Client: The target is a bacterial DUF6916 domain-containing protein, possibly a single domain of it: MNRLPPMSATSFPPPDFELDDALYARALTWSDAQALAQQTVSFFMAEGEHTIGIDMQVLGATQTSIDTPGMLQFSLVFRGPRQPQLSQRTYRVRHAQLGDYAIFITPIAQSAGHVDYEACFSHAV

The starting nanobody is: QLQLVESGGGLVQAGGSMRLSCAASRNVSIFEMGWHRQAPGKQRELVAKIIGGNIYYADSVKGRFTISRDNTKNTVYLQMNSLKVEDTAVYYCAAEGLQEDDLYWGQGTQVTVSS

The predicted pose of the binder on its target:
């Protein structure tokens, strides 16, 4: 049974894949999304009795044109390894400086070297 | 215990618009709220989900449907524009909490899109 290498397990507390009220209450703003672009984040998931972190590159943050006045929509695209492939669901996601978010992702593309995932966001302006 | 009540369904012509509401019996700000639908003879499918400001739309409804919520009213909305006959289904509100058995469903509201 192969596990992805932990992101420096001895340097951090064990990752917690569990979601909690504080994470669900935390907004990921457009400013946060812009700050995350081109950076690395870790997605946490269970593997057996352990939690593992999977590093993903944030490829970009894009505003989406919509016909609804007063709404700002934007998306983030994450690029990860081919294995493990993450499912469509909410994950605990950690950025080294901004901290943790709860992010629902959907796989959108697969290639020989990677899998891309999308998360979309909407907030009133 | 959480109760969800959908409303706003009915008959609408193709190309029209309709807004569904899902009233929750208590605060749902920490729930993953979503809309699912089940067309005759098909499996129930996730249509849209909202977690905080994080949203998801099924490909078949992207650009036409918008999910939103008002936490002060414990209500989640689904705005459906440019409706198609294939959108005809019973629409169900769902709430998913942090615990394994924290999954709640409403009773559903019928949406019928006529050509």
């Amino acid at each position: 049974m192969n596990r992805l290498p932990p992101m420096s397990a001895t340097s951090f507390p064990p990752p917690d894949f569990e979601l909690d009220d504080a994470l669900y209450a935390r907004a990921l703003t457009w400013s946060d999304a812009q700050a995350l672009a081109q950076q690395t984040v870790s997605f946490f998931m269970a593997e057996g009795e352990h939690t593992i972190g999977i590093d993903m590159q944030v490829l970009g943050a894009t505003q989406t044109s919509i016909d609804t006045p007063g709404m700002l929509q934007f998306s983030l695209v994450f690029r990860g390894p081919r294995q493990p492939q993450l499912s469509q669901r909410t994950y605990r996601v950690r950025h080294a400086q901004l901290g943790d978010y709860a992010i629902f992702i959907t796989p959108i593309a697969q290639s020989a070297g990677h899998v891309d995932y999308e998360a979309c966001f909407s907030h009133a302006v | 215990q959480l109760q969800l009540v959908e409303s706003g369904g009915g008959l609408v012509q193709a190309g029209g618009s309709m807004r569904l509401s899902c009233a929750a019996s208590r605060n749902v700000s920490i729930f993953e709220m979503g809309w699912h639908r089940q067309a005759p003879g098909k499996q129930r499918e996730l249509v849209a989900k909202i977690i905080g400001g994080n949203i998801y739309y099924a490909d078949s409804v992207k650009g036409r449907f918008t999910i939103s919520r008002d936490n002060t009213k414990n209500t989640v909305y689904l705005q459906m524009n440019s409706l198609k006959v294939e959108d005809t289904a019973v629409y169900y509100c769902a709430a998913e909490g942090l615990q394994e058995d924290d999954l709640y469903w409403g009773q559903g509201t019928q949406v019928t899109v006529s050509s």

Where do they meet?

Consultant: The structures and binding effects here are all computed, with no experimental measurements behind them. Numbering is sequential along each chain, not by an antibody scheme. The binder's CDR2 loop lies against target strands carrying Phe104 and Cys120 through Ser122, while CDR1 and CDR3 meet the helix and loop around target Tyr24.

Client: What does the first trial, binder Tyr56 to His, do?

Consultant: It is predicted to weaken binding. Tyr56, in CDR2, rests against target Gln88, Phe104 and Thr106. The variant cannot be placed reliably, but a smaller, more polar ring may cover that patch less well.

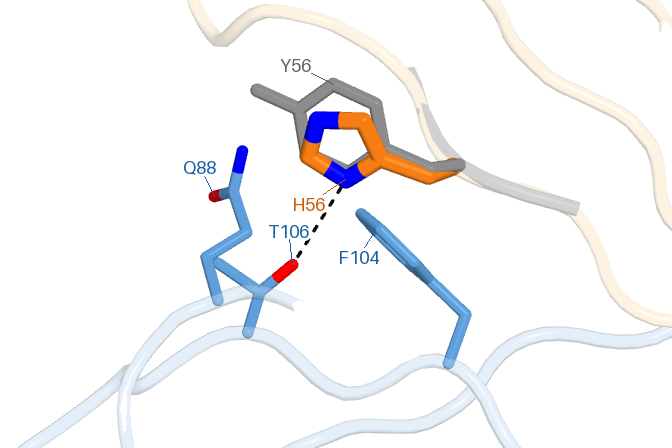
Tyr56 (gray) to His (orange), with target Gln88, Phe104 and Thr106 in blue. Throughout, dashed lines are the polar contacts of just the one model drawn; the discussion ignores those that don't recur across predictions.

Client: And binder Glu32 to Leu, in CDR1?

Consultant: That is expected to be a much weaker binder. Glu32 hydrogen-bonds to target Tyr24 and Thr90. The new contacts are uncertain, but leucine's side chain can make neither bond.

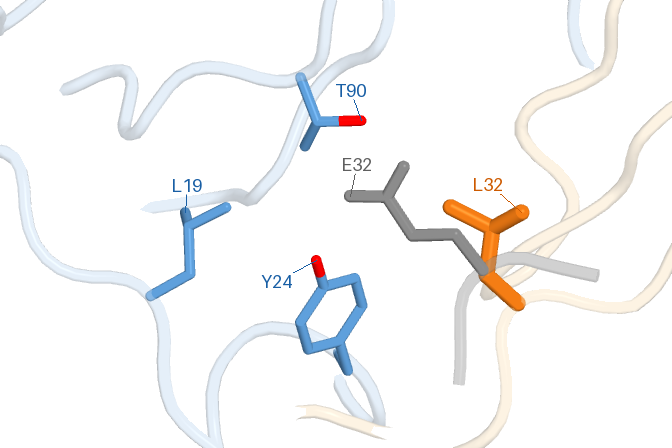
Glu32 to Leu, with target Leu19, Tyr24 and Thr90.

Client: What about binder Asn54 to Ser, in CDR2?

Consultant: Binding is predicted to weaken. Asn54 hydrogen-bonds to the backbones of target Phe104 and Cys120 and touches Ile103, Phe104 and Phe121. Serine keeps only the Phe104 bond and Phe121 contact, probably being too short to bridge the strands. Binder Tyr56 also loses touch with target Thr106.

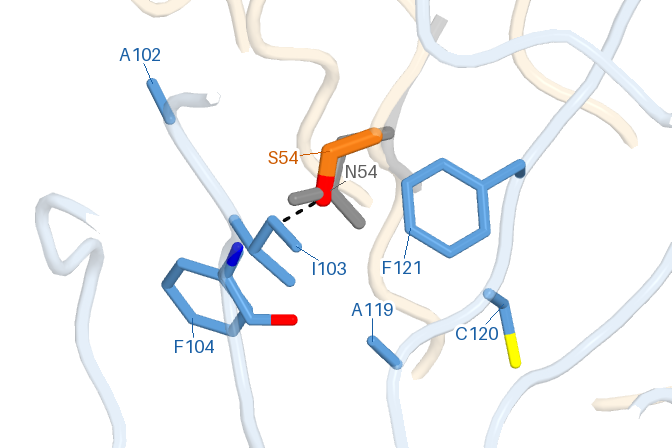
Asn54 to Ser, with target Phe104, Cys120 and Phe121.

Client: Binder Ile51 to Leu?

Consultant: A weaker binder is expected. Ile51, in CDR2, sits against target Tyr24 and Phe104. No dependable arrangement emerges for leucine, though moving the side chain's branch may spoil the fit against those rings.

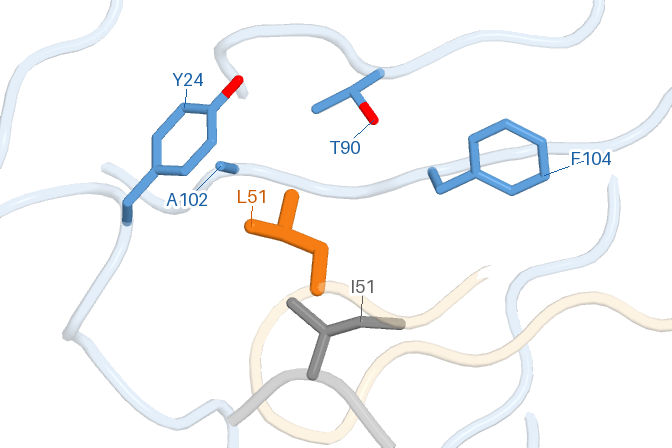
Ile51 to Leu, with target Tyr24 and Phe104.

Client: What if binder Ile51 to Leu comes with Asp102 to Tyr?

Consultant: The pair is also predicted to weaken binding relative to the start. Binder Asp102, in CDR3, has no stable target contact, and this variant's placement is unclear. The tyrosine apparently fails to make up for replacing Ile51.

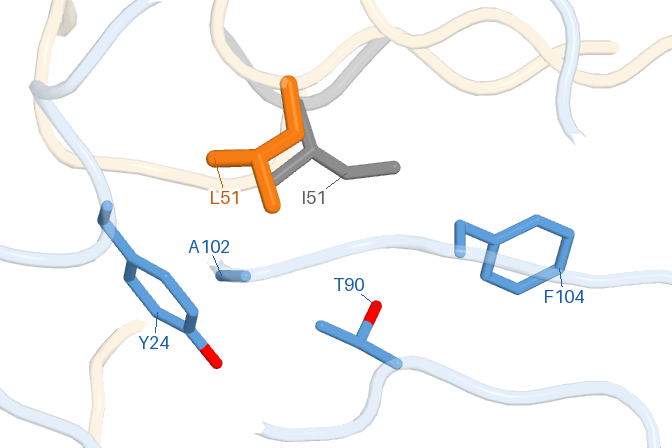
Ile51 to Leu in the paired substitution, with target Tyr24 and Phe104.

Client: How does binder Tyr56 to Gly fare?

Consultant: It is predicted to weaken binding greatly. The complex is uncertain, but glycine leaves no side chain to cover target Gln88, Phe104 and Thr106, and may also loosen the backbone.

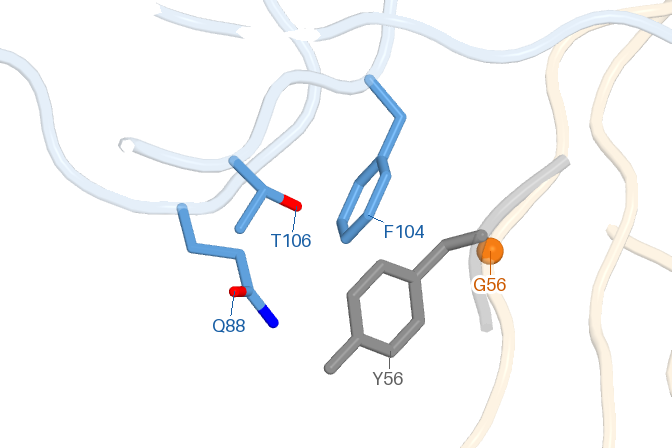
Tyr56 to Gly, with target Gln88, Phe104 and Thr106.

Client: And binder Ile55 to Val, in CDR2?

Consultant: This is expected to be a stronger binder, and it becomes the running best. Both residues form a backbone-to-backbone hydrogen bond with target Cys120 and lie against Cys120, Phe121 and Ser122. Valine is smaller and likewise suits a strand, but the unchanged contacts do not explain the gain.

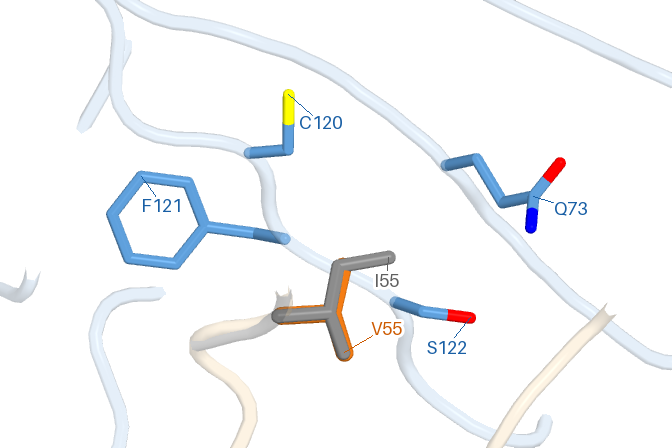
Ile55 to Val, with target Cys120, Phe121 and Ser122.

Client: With Val55 carried forward, what about binder Tyr56 to Glu?

Consultant: A much weaker binder is expected. Its contacts cannot be assigned, but a charged carboxylate is probably a poor replacement for a ring against target Phe104.

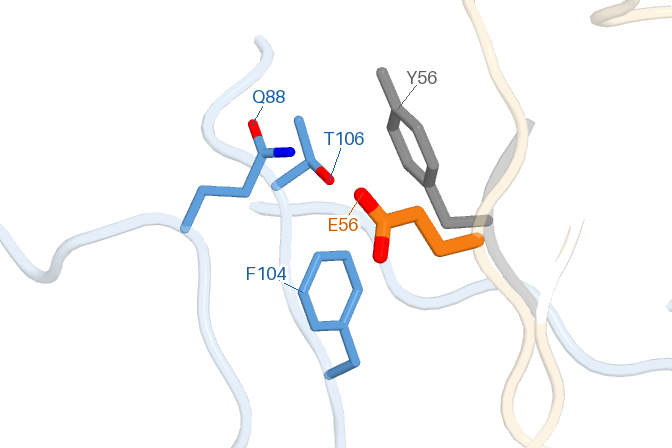
Tyr56 to Glu, with target Gln88, Phe104 and Thr106.

Client: Binder Asn54 to Ile?

Consultant: That substitution is predicted to weaken binding sharply. There is no trustworthy model of the complex, but isoleucine's side chain cannot replace the amide's hydrogen bonds to the target backbone at Phe104 and Cys120.

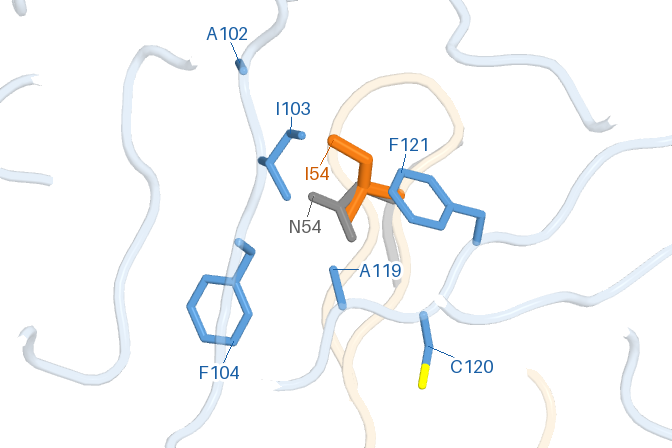
Asn54 to Ile, with target Phe104, Cys120 and Phe121.

Client: What about binder Asn54 to Asp together with Tyr56 to Arg?

Consultant: The result is expected to be a far weaker binder, and its position on the target is unresolved. Aspartate lacks the amide's hydrogen-bond donor, while arginine replaces the ring on target Phe104 with a flexible, charged chain. Either or both could be responsible.

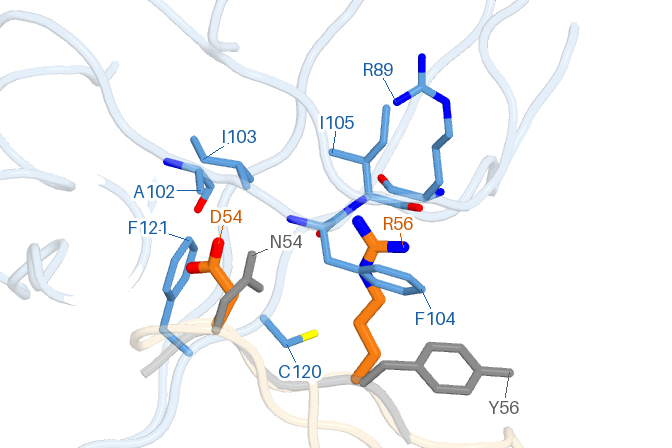
Asn54 to Asp and Tyr56 to Arg, overlaid on the earlier design's pose, with target Arg89, Phe104 and Cys120.

Client: And binder Lys49 to Ile, in CDR2?

Consultant: Binding is predicted to weaken greatly. Lys49 leans on target Phe104, and isoleucine's contacts are unknown. Lysine's long chain may reach the ring where a shorter, branched one cannot.

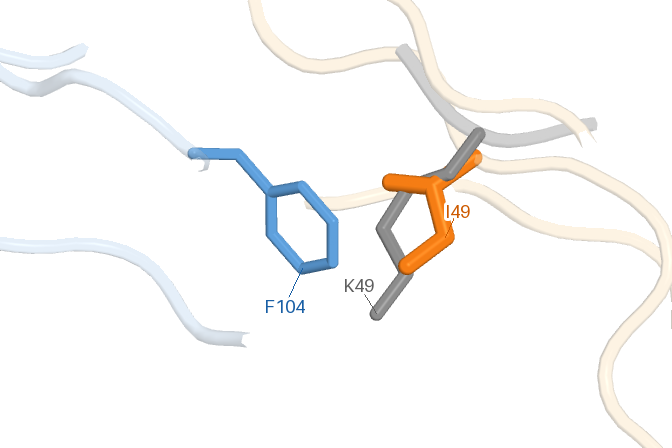
Lys49 to Ile, with target Phe104.

Client: How about binder Tyr56 to Trp with Leu98 to Trp?

Consultant: Together they are predicted to strengthen binding, and both join Val55 in the running best. Trp56 still covers target Gln88 and Phe104 and now hydrogen-bonds to Thr106. In CDR3, Trp98 keeps leucine's contacts with target Leu19, Asp20 and Tyr24, reaches Glu18 and hydrogen-bonds to Asp21. A salt bridge from binder framework Lys62 to target Glu118 is lost. A broad ring with a hydrogen-bond donor plausibly suits both sites, but neither substitution can take the credit alone.

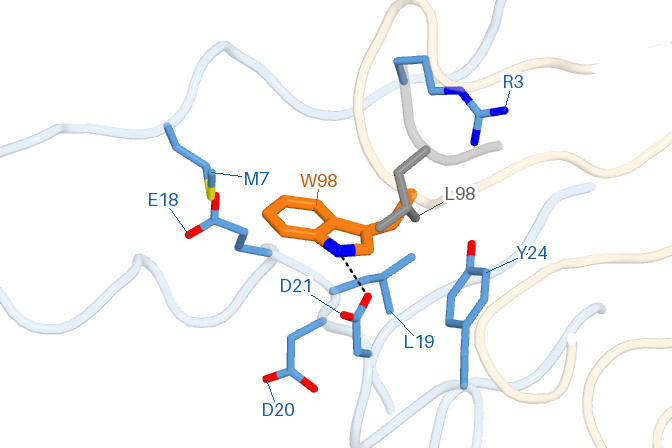
Leu98 to Trp, with target Glu18, Leu19, Asp20, Asp21 and Tyr24.

Client: From there, what does binder Trp98 to Phe do?

Consultant: It is expected to give a much weaker binder. Phenylalanine keeps target Leu19 and Asp20 but loses Glu18, Tyr24 and the bond to Asp21. That suggests tryptophan's reach and ring NH matter beyond aromatic character alone.

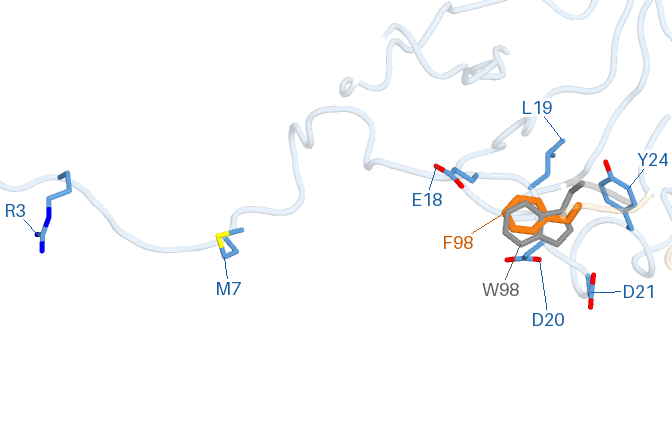
Trp98 to Phe, with target Leu19, Asp20, Asp21 and Tyr24.

Client: And binder Ser29 to Gly with Asn54 to Gln?

Consultant: This pair is predicted to weaken binding substantially. Ser29, in CDR1, only grazes target Tyr24 and Ala25, and glycine makes no lasting contact. Gln54 bonds to the target backbone at Ala102 and Phe104, giving up Cys120. Binder Val55 also loses target Phe121, and binder Trp98 loses target Glu18. The longer amide may displace CDR2, though the glycine could contribute too.

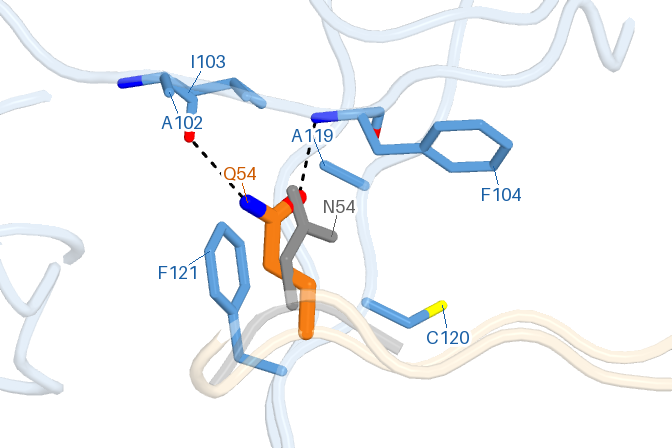
Asn54 to Gln, with target Ala102, Phe104, Cys120 and Phe121.

Client: Binder Glu32 to Ile?

Consultant: A far weaker binder is expected. The bound geometry is in doubt, but isoleucine, like leucine, offers no polar partner for target Tyr24 and Thr90, which may explain both results.

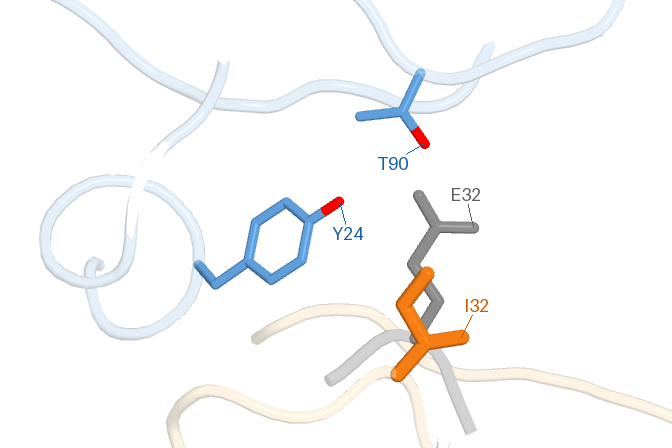
Glu32 to Ile, with target Tyr24 and Thr90.

Client: What about binder Asn54 to Leu?

Consultant: It is predicted to weaken binding greatly, and no reliable complex emerges. Leucine resembles asparagine in shape, which points to the amide's bonds with target Phe104 and Cys120 as the likely missing feature.

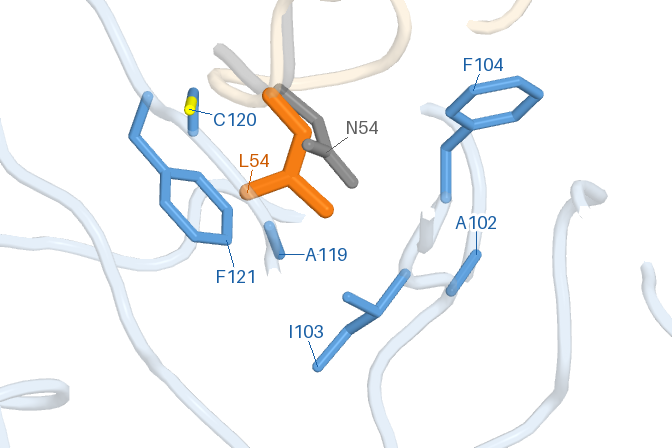
Asn54 to Leu, overlaid on the earlier design's pose, with target Phe104, Cys120 and Phe121.

Client: And binder Gly53 to Asn, in CDR2?

Consultant: That is predicted to strengthen binding, giving a new running best. Asn53 keeps glycine's backbone hydrogen bond with target Ser122, adds contact with Ala27 and Phe121, and bonds to the backbone of Leu28. Binder Gly52 also gains a backbone-to-backbone bond with target Tyr24. The new side chain seems to fill a space between the target's loop and strand.

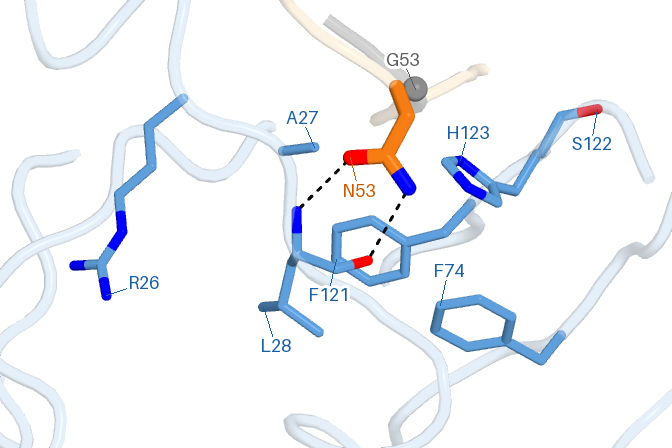
Gly53 to Asn, with target Ala27, Leu28, Phe121 and Ser122.

Client: Which design is best overall?

Consultant: The one combining Gly53 to Asn, Ile55 to Val, Tyr56 to Trp and Leu98 to Trp. It is expected to be a much stronger binder than the start, and its interface is modelled with confidence. Its sequence is: QLQLVESGGGLVQAGGSMRLSCAASRNVSIFEMGWHRQAPGKQRELVAKIIGNNVWYADSVKGRFTISRDNTKNTVYLQMNSLKVEDTAVYYCAAEGWQEDDLYWGQGTQVTVSS

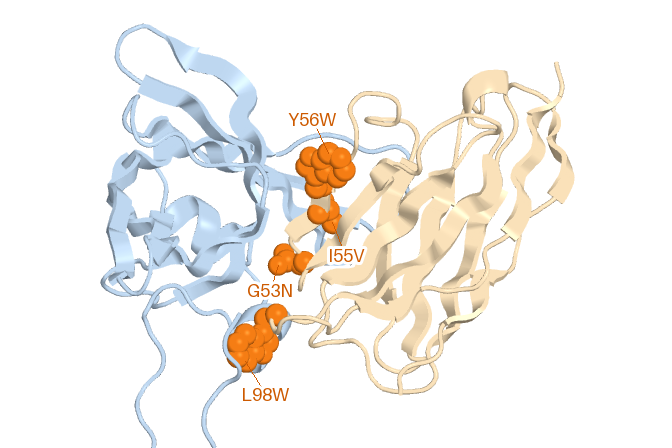
The whole final complex, with the target pale blue, the binder pale orange and side chains that differ from the start as orange spheres.

Client: So what does this target want from a binder?

Consultant: The predictions favor a CDR2 that hydrogen-bonds to the target's backbone. Binder Asn54 bridges target Phe104 and Cys120, binder Asn53 reaches target Leu28, and a compact Val55 pairs with target Cys120. Around target Phe104 they favor binder Lys49, Ile51 and a large aromatic at position 56. Near target Tyr24 they favor a polar Glu32 and a Trp98 that can bond to target Asp21.

In the binder, they argue against aliphatic side chains at 32 or 54, changing the length of Asn54, small or charged residues at 56, isoleucine at 49, leucine at 51 and phenylalanine at 98.